User: The target is an archaeal putative snRNP Sm-like protein: MPPRPLDVLNRSLKSPVIVRLKGGREFRGTLDGYDIHMNLVLLDAEEIQNGEVVRKVGSVVIRGDTVVFVSPAPGGE

The starting antibody Fv is: VH: EVQLQQSGPELVKPGASVKISCKASGYTGRYIIINWVKQSPEKSLEWIGEMLLNFEFPTYNQNFKAKATLTVDQSSSTAYMQLKSLTSEDSAVYYCARNPDREGLLGLPGMDVWGTGTTVTVSS VL: DIQMTQSPASLSASVGATVTITCRTSENVDDGLAWYQQRQGKSPQLLVYAADNLEDGVPSRFSGSGSGTQYSLKINSLQSEDVARYYCQHSEDYPYTFGGGTQLEIK

Structure prediction before any mutation:
Amino acid sequence: MPPRPLDVLNRSLKSPVIVRLKGGREFRGTLDGYDIHMNLVLLDAEEIQNGEVVRKVGSVVIRGDTVVFVSPAPGGE
Amino acid sequence: EVQLQQSGPELVKPGASVKISCKASGYTGRYIIINWVKQSPEKSLEWIGEMLLNFEFPTYNQNFKAKATLTVDQSSSTAYMQLKSLTSEDSAVYYCARNPDREGLLGLPGMDVWGTGTTVTVSS
Amino acid sequence: DIQMTQSPASLSASVGATVTITCRTSENVDDGLAWYQQRQGKSPQLLVYAADNLEDGVPSRFSGSGSGTQYSLKINSLQSEDVARYYCQHSEDYPYTFGGGTQLEIK
Repeated sequence: MPPRPLDVLNRSLKSPVIVRLKGGREFRGTLDGYDIHMNLVLLDAEEIQNGEVVRKVGSVVIRGDTVVFVSPAPGGE
Repeated sequence: EVQLQQSGPELVKPGASVKISCKASGYTGRYIIINWVKQSPEKSLEWIGEMLLNFEFPTYNQNFKAKATLTVDQSSSTAYMQLKSLTSEDSAVYYCARNPDREGLLGLPGMDVWGTGTTVTVSS
Repeated sequence: DIQMTQSPASLSASVGATVTITCRTSENVDDGLAWYQQRQGKSPQLLVYAADNLEDGVPSRFSGSGSGTQYSLKINSLQSEDVARYYCQHSEDYPYTFGGGTQLEIK
């Protein structure tokens, strides 16, 4: 059975992800919610630059039209 | 059972503003998306926008961006819509409606629970 | 904005008949289409979501079908309580838009 369009995001629920935004900013956090527009809720989110945390953001919602990709990340904190 | 309770009817003068409330109760999910919909005799149903209440995260129909402002009181799970610079074209029934959620989905397609509507009448 | 064209604008049929209401979209909405029933003086009620998924509690005589830019709501074994106005609505992209509605009456 082929995966449905949002199945990849569904499999990442409650798990750490990296989200890349237009303009190059990246965030790491626990994916706690999403919708068909790729609006994303991250918990315990942190901004990442050059592989390092540069700021702690906490709970955040990201507008889907700013998202370039979402990928799994190694275990969260 | 999920319920959306809207504020009562409004009779207002042209040029005034009105603020309509939509209180959400009876949730079993974690995320609450409230849509606002205008029903007028001339244009039937029009989507105004949506609000993710948990983060005060609105998305607007561009056609209503100058007319409507969506806000929320998170502590009472109440969404608000303010309509400004009212004209006779703003006379309508305004509904709030939610998308259902399922664990991890902020809103499934389709508005499964609707408020009873708030009639706004702009006097001439 | 995605234009939603419903047809017919009104229809009349006998109890027990099968009726079909159609919704054509100006762009592919990729099954992101819902159908609503609104009885006179009442709020809309969801019948079908994601083109062909029947909402819980809706009688099985209702069904949705279609894909791409062409969608249908079918009512089998029409009942007198089905007198209402029916709307389609897409949720493929912002803004969401509704069809103009179809008034259903019993002969």

Where do they meet?

Expert: The site spans the target's strands and loops from Asp32 to Val41 and Ser59 to Arg63, with Lys14 alongside. Every structure and effect here is computed, without lab measurement. H: and L: mark the antibody's heavy and light chains, and unprefixed residues are the target's. Numbering is sequential along each chain.

User: Do H:P58K and H:G104S make this binder stickier?

Expert: No, it is predicted to be less sticky. Originally, H:Pro58 and H:Gly104 hydrogen-bond through their backbones to Arg63 and Tyr34, respectively. The candidate has no reliable placement, so its contacts are unknown. The start remains the running best.

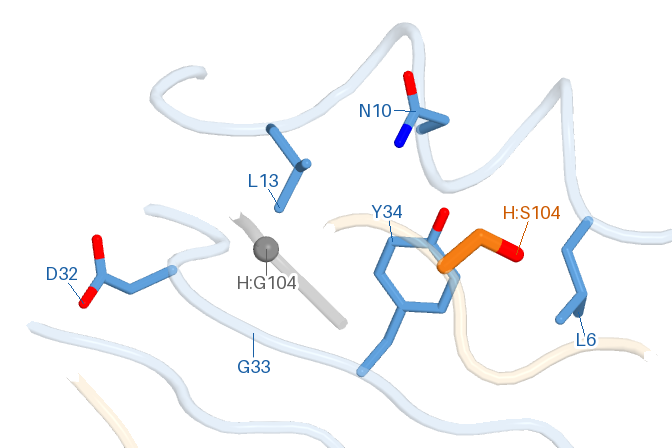
H:G104S overlaid on the earlier pose near Asp32, Gly33 and Tyr34, with the old residue gray, the new orange and the target's blue. In every panel, a dashed line is a polar contact in that particular model; some don't hold up in repeat predictions, and the text doesn't count them.

User: Is the L:Y94L, L:Y96M candidate worth synthesizing for tighter binding?

Expert: No, it is expected to bind worse. Both tyrosines rest against His37, with L:Tyr94 hydrogen-bonding to Asn39 and L:Tyr96 to His37. Leucine and methionine lack their rings and hydroxyls, which may explain why no convincing complex emerges.

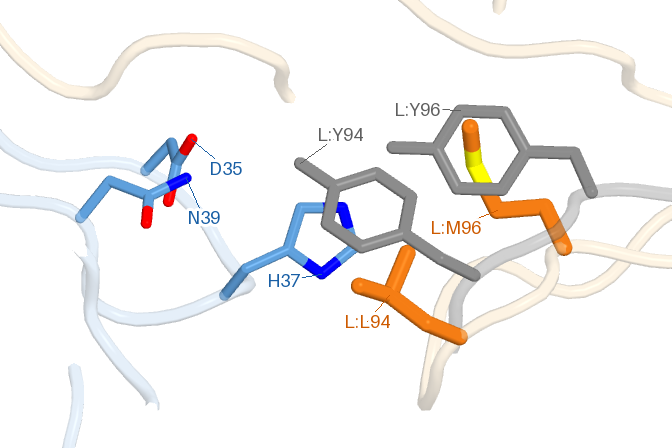
L:Y94L and L:Y96M beside Asp35, His37 and Asn39.

User: What is your verdict on H:P58T with H:L105F: help, hindrance or neither?

Expert: A predicted help, and the new running best. Threonine keeps the backbone bond to Arg63, while phenylalanine extends leucine's Tyr34 contact to Asp35 and Ile36. H:Tyr31 loses its packing against Asp32, as does H:Leu106 against Val41. Either swap could drive the gain.

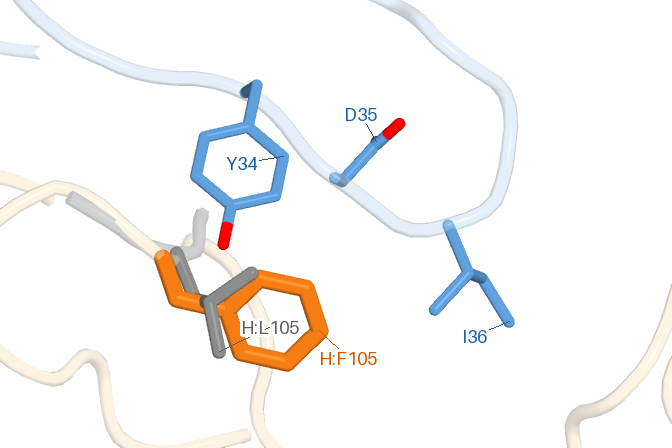
H:L105F beside Tyr34, Asp35 and Ile36.

User: Do L:Y94T and L:Y96Q make it stickier?

Expert: No, far less sticky in the prediction, with no dependable pose. Both replacements can hydrogen-bond, so polarity alone seems unable to replace the tyrosine rings against His37.

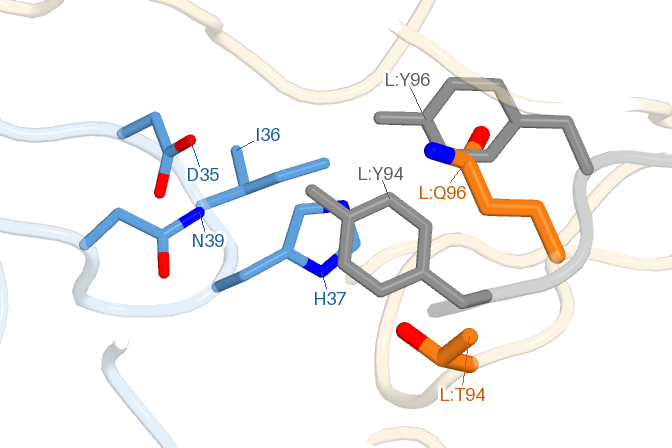
L:Y94T and L:Y96Q near His37 and Asn39.

User: Is H:L106K with L:Y94K worth synthesizing?

Expert: No, predicted binding is far worse, and the placement is uncertain. H:Leu106 lies against Gly33 and Tyr34, bonding backbone to backbone with the latter. Lysine might bury a charge there, while the other swap removes a ring from His37.

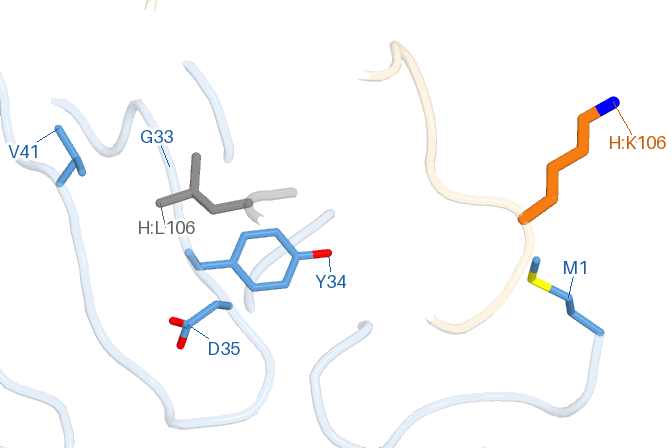
H:L106K overlaid on the earlier pose near Gly33, Tyr34 and Val41.

User: Do H:R102K and H:F105L help or hinder?

Expert: Neither, really, as modelled, so the running best stands. Neither H:Arg102 nor its replacement steadily touches the target. H:Leu105 keeps Tyr34 and Asp35 but loses Ile36, suggesting that phenylalanine's extra reach is dispensable.

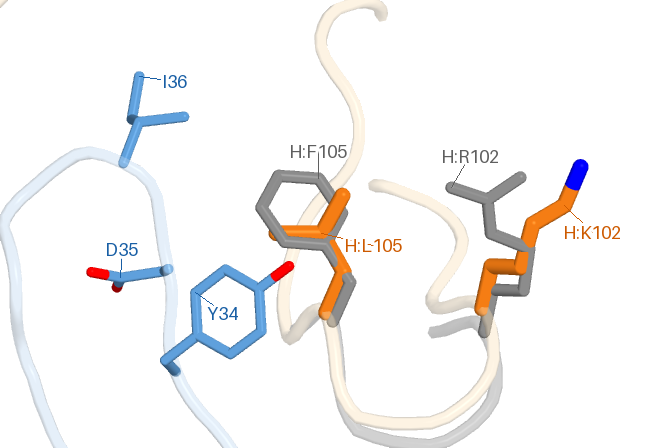
H:F105L and H:R102K, with Tyr34, Asp35 and Ile36.

User: Do H:F105H and L:D93E make it stickier?

Expert: Yes, it is predicted to be stickier, and both carry forward. Histidine gives up Asp35 and Ile36, but its polar ring stays against Tyr34 and hydrogen-bonds to it. Neighbouring H:Leu106 gains contact with Asn39 and Val41. L:Glu93 only grazes His37, as the aspartate does. The snugger leucine may matter, though neither swap is isolated.

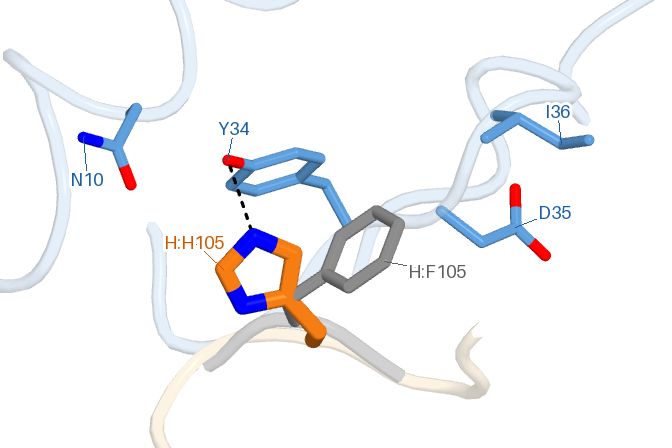
H:F105H near Asn10, Tyr34, Asp35 and Ile36.

User: Is H:T58S with H:L106D worth making?

Expert: No, it is expected to bind far worse, and has no trustworthy pose. Serine could in principle keep the backbone bond to Arg63. The likelier problem is aspartate's charge where leucine nestles among Gly33, Tyr34, Asn39 and Val41.

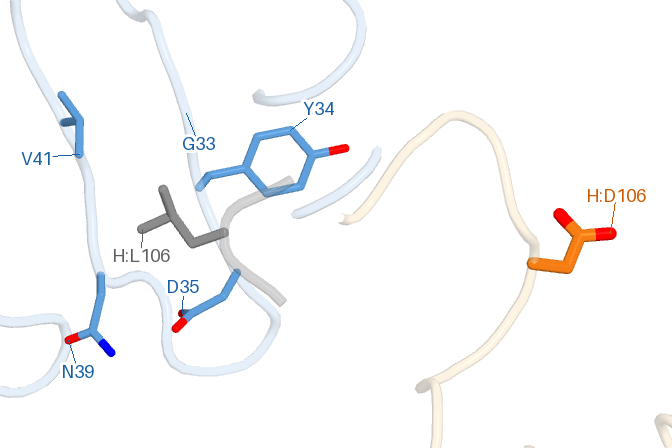
H:L106D overlaid on the earlier pose near Tyr34, Asn39 and Val41.

User: What is your verdict on H:F57H with L:Y96K?

Expert: A large predicted hindrance, leaving the complex unresolved. H:Phe57 covers Asn39, Val61 and Arg63, a patch that may suit smaller, more polar histidine poorly. Lysine also removes the tyrosine that bonds to His37, so either swap could be responsible.

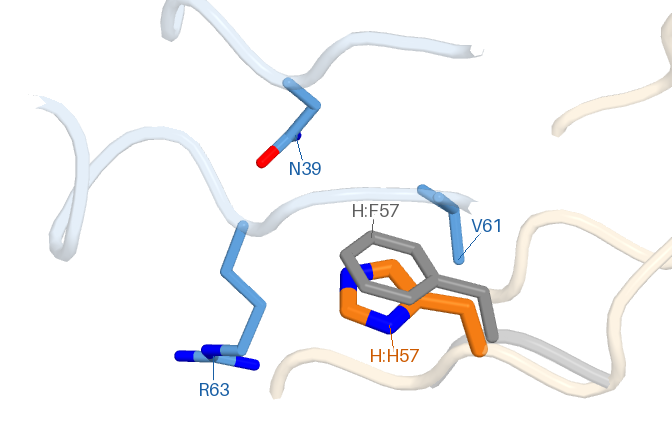
H:F57H beside Asn39, Val61 and Arg63.

User: Do H:G29Y and H:R30K make it stickier?

Expert: Yes, stickier as modelled, and this becomes the running best. Like the glycine, H:Tyr29 has no lasting target contact. H:Lys30 keeps arginine's salt bridge to Asp32 and its proximity to positively charged Lys14, while H:His105 loses its hydrogen bond to Tyr34. These contacts don't explain the gain.

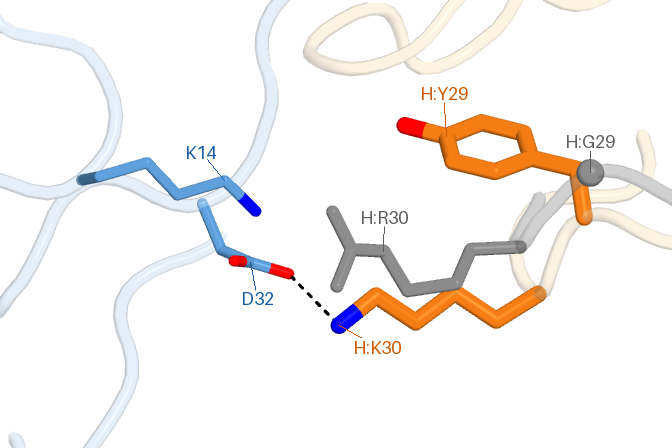
H:R30K and H:G29Y, with Lys14 and Asp32.

User: Is H:F57Y with L:Y94M worth synthesizing?

Expert: No, computed binding is far worse, with no clear placement. An added hydroxyl may fit poorly against Asn39, Val61 and Arg63, and methionine cannot reproduce L:Tyr94's hydroxyl bond to Asn39. Their effects can't be separated.

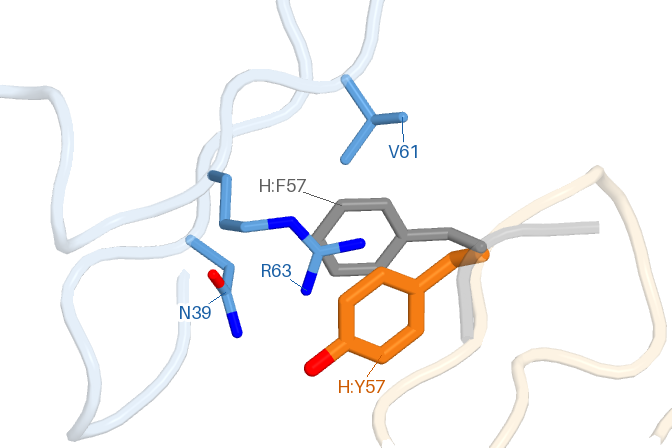
H:F57Y overlaid on the earlier pose near Asn39, Val61 and Arg63.

User: Are H:G104S and L:Y96A a help, a hindrance or neither?

Expert: A large hindrance in the prediction, which offers no credible pose. Serine may disturb the shape that lets glycine bond to Tyr34's backbone, while alanine strips away the ring and hydroxyl facing His37.

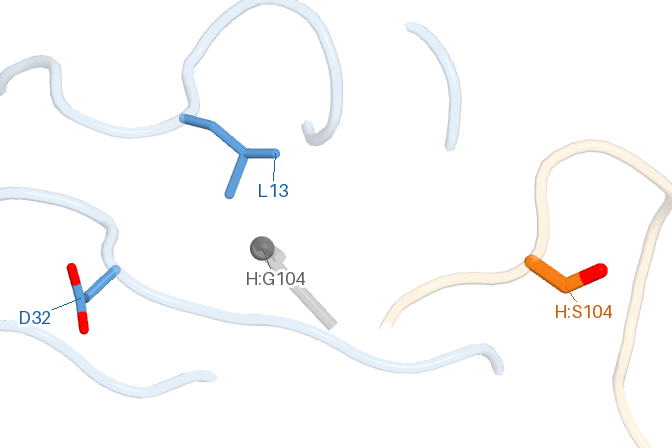
H:G104S overlaid on the earlier pose near Leu13 and Asp32.

User: Do H:I33V and L:G32I make it stickier?

Expert: Yes, it is predicted to be stickier, and both join the running best. L:Ile32 reaches Ile36, where glycine makes no steady contact. This hydrophobic pairing plausibly helps. Neither H:Ile33 nor H:Val33 steadily meets the target, though an indirect effect is possible.

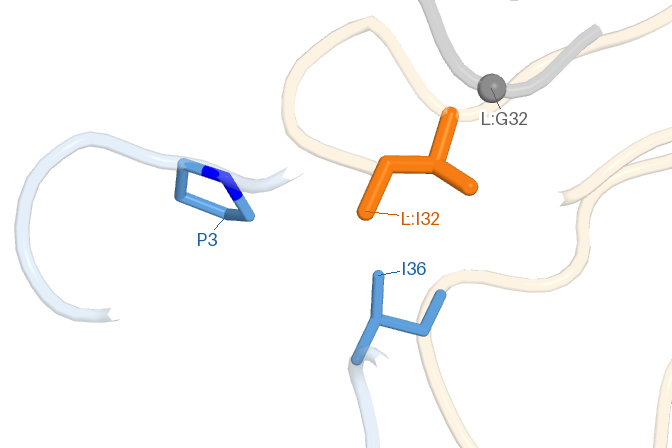
L:G32I near Pro3 and Ile36.

User: Is H:R102L with L:S91L worth making?

Expert: No, it is expected to bind far worse, without a settled pose. L:Ser91 only brushes Ile36 and His37, and leucine may crowd that spot. H:Arg102 has no steady target contact, but might support its own loop.

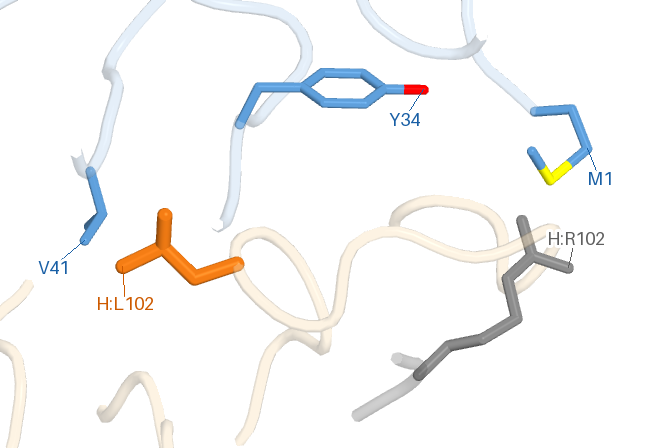
H:R102L overlaid on the earlier pose, with Met1, Tyr34 and Val41.

User: What is your verdict on H:N54Q with L:E92Y?

Expert: Neither help nor hindrance is predicted, so neither swap stays. H:Gln54, like the asparagine, has no persistent target contact, and L:Tyr92 skims His37 much as the glutamate does.

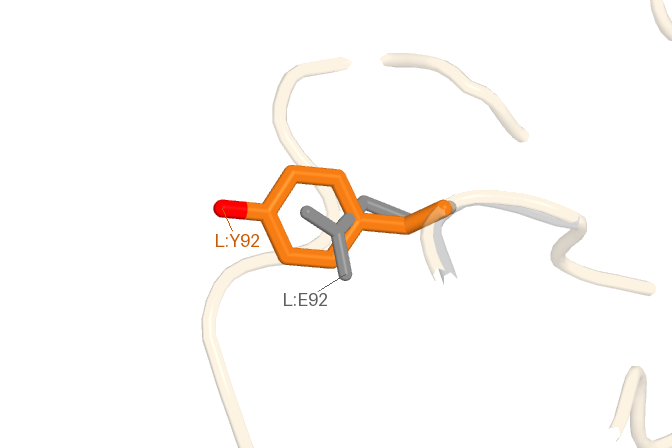
L:E92Y, with no target residue close enough to draw.

User: Do H:R102G and L:E92Y make it stickier?

Expert: No, far less sticky as modelled, with no reliable complex. L:E92Y is tolerated in the previous candidate, which points to H:R102G. Target contacts don't explain it; perhaps glycine loosens the loop that meets Tyr34.

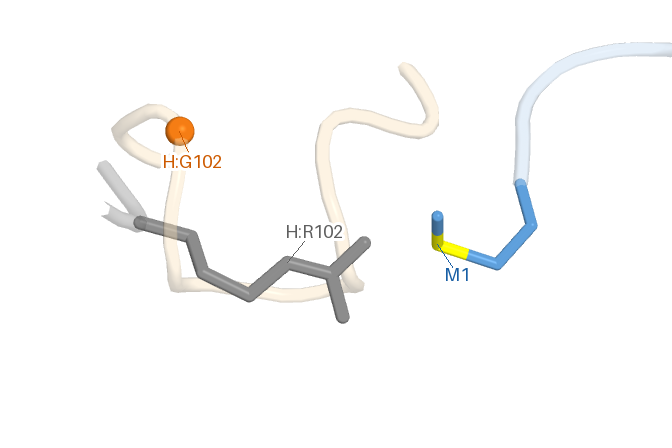
H:R102G overlaid on the earlier pose, with Met1.

User: Which design is best overall?

Expert: The one carrying H:G29Y, H:R30K, H:I33V, H:P58T, H:L105H, L:G32I and L:D93E. It is predicted to bind far better than the start, with a confidently modelled interface. There, H:Glu103 forms a salt bridge with Lys14, H:Pro109 meets Ile36, and H:Leu106 also reaches Asp35 and Leu40.

Its sequence is: VH: EVQLQQSGPELVKPGASVKISCKASGYTYKYIVINWVKQSPEKSLEWIGEMLLNFEFTTYNQNFKAKATLTVDQSSSTAYMQLKSLTSEDSAVYYCARNPDREGHLGLPGMDVWGTGTTVTVSS VL: DIQMTQSPASLSASVGATVTITCRTSENVDDILAWYQQRQGKSPQLLVYAADNLEDGVPSRFSGSGSGTQYSLKINSLQSEDVARYYCQHSEEYPYTFGGGTQLEIK

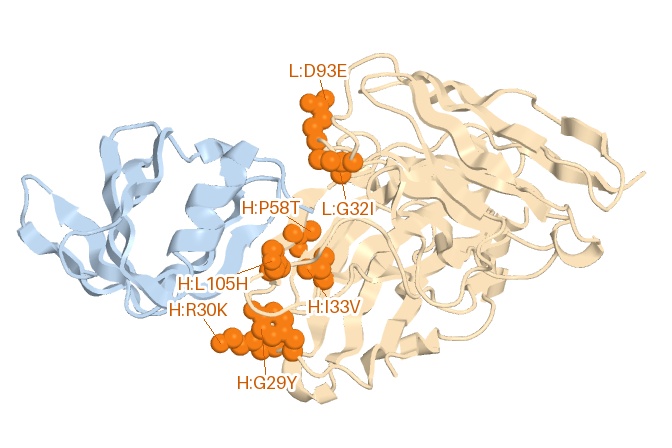
The whole final complex, target pale blue and binder pale orange, with side chains that differ from the start as orange spheres.

User: What does this target want from a binder?

Expert: The predictions favor H:Gly104 and hydrophobic H:Leu106 pairing with Tyr34's backbone, with H:His105 alongside. They favor tyrosine rings and hydroxyls at L:94 and L:96 for His37 and Asn39, and a hydrophobic side chain at L:32 for Ile36. H:Phe55 and H:Phe57 cover the Val61 patch, H:Thr58 and H:Thr59 hydrogen-bond to Arg63, and positive H:Lys30 joins H:Tyr31 at Asp32.

They disfavor charge at H:106, serine at H:104, leucine at L:91, replacing H:Phe57 or those light-chain tyrosines, and losing the long, positive side chain at H:102. Because the swaps come in pairs, each single-position preference remains an inference.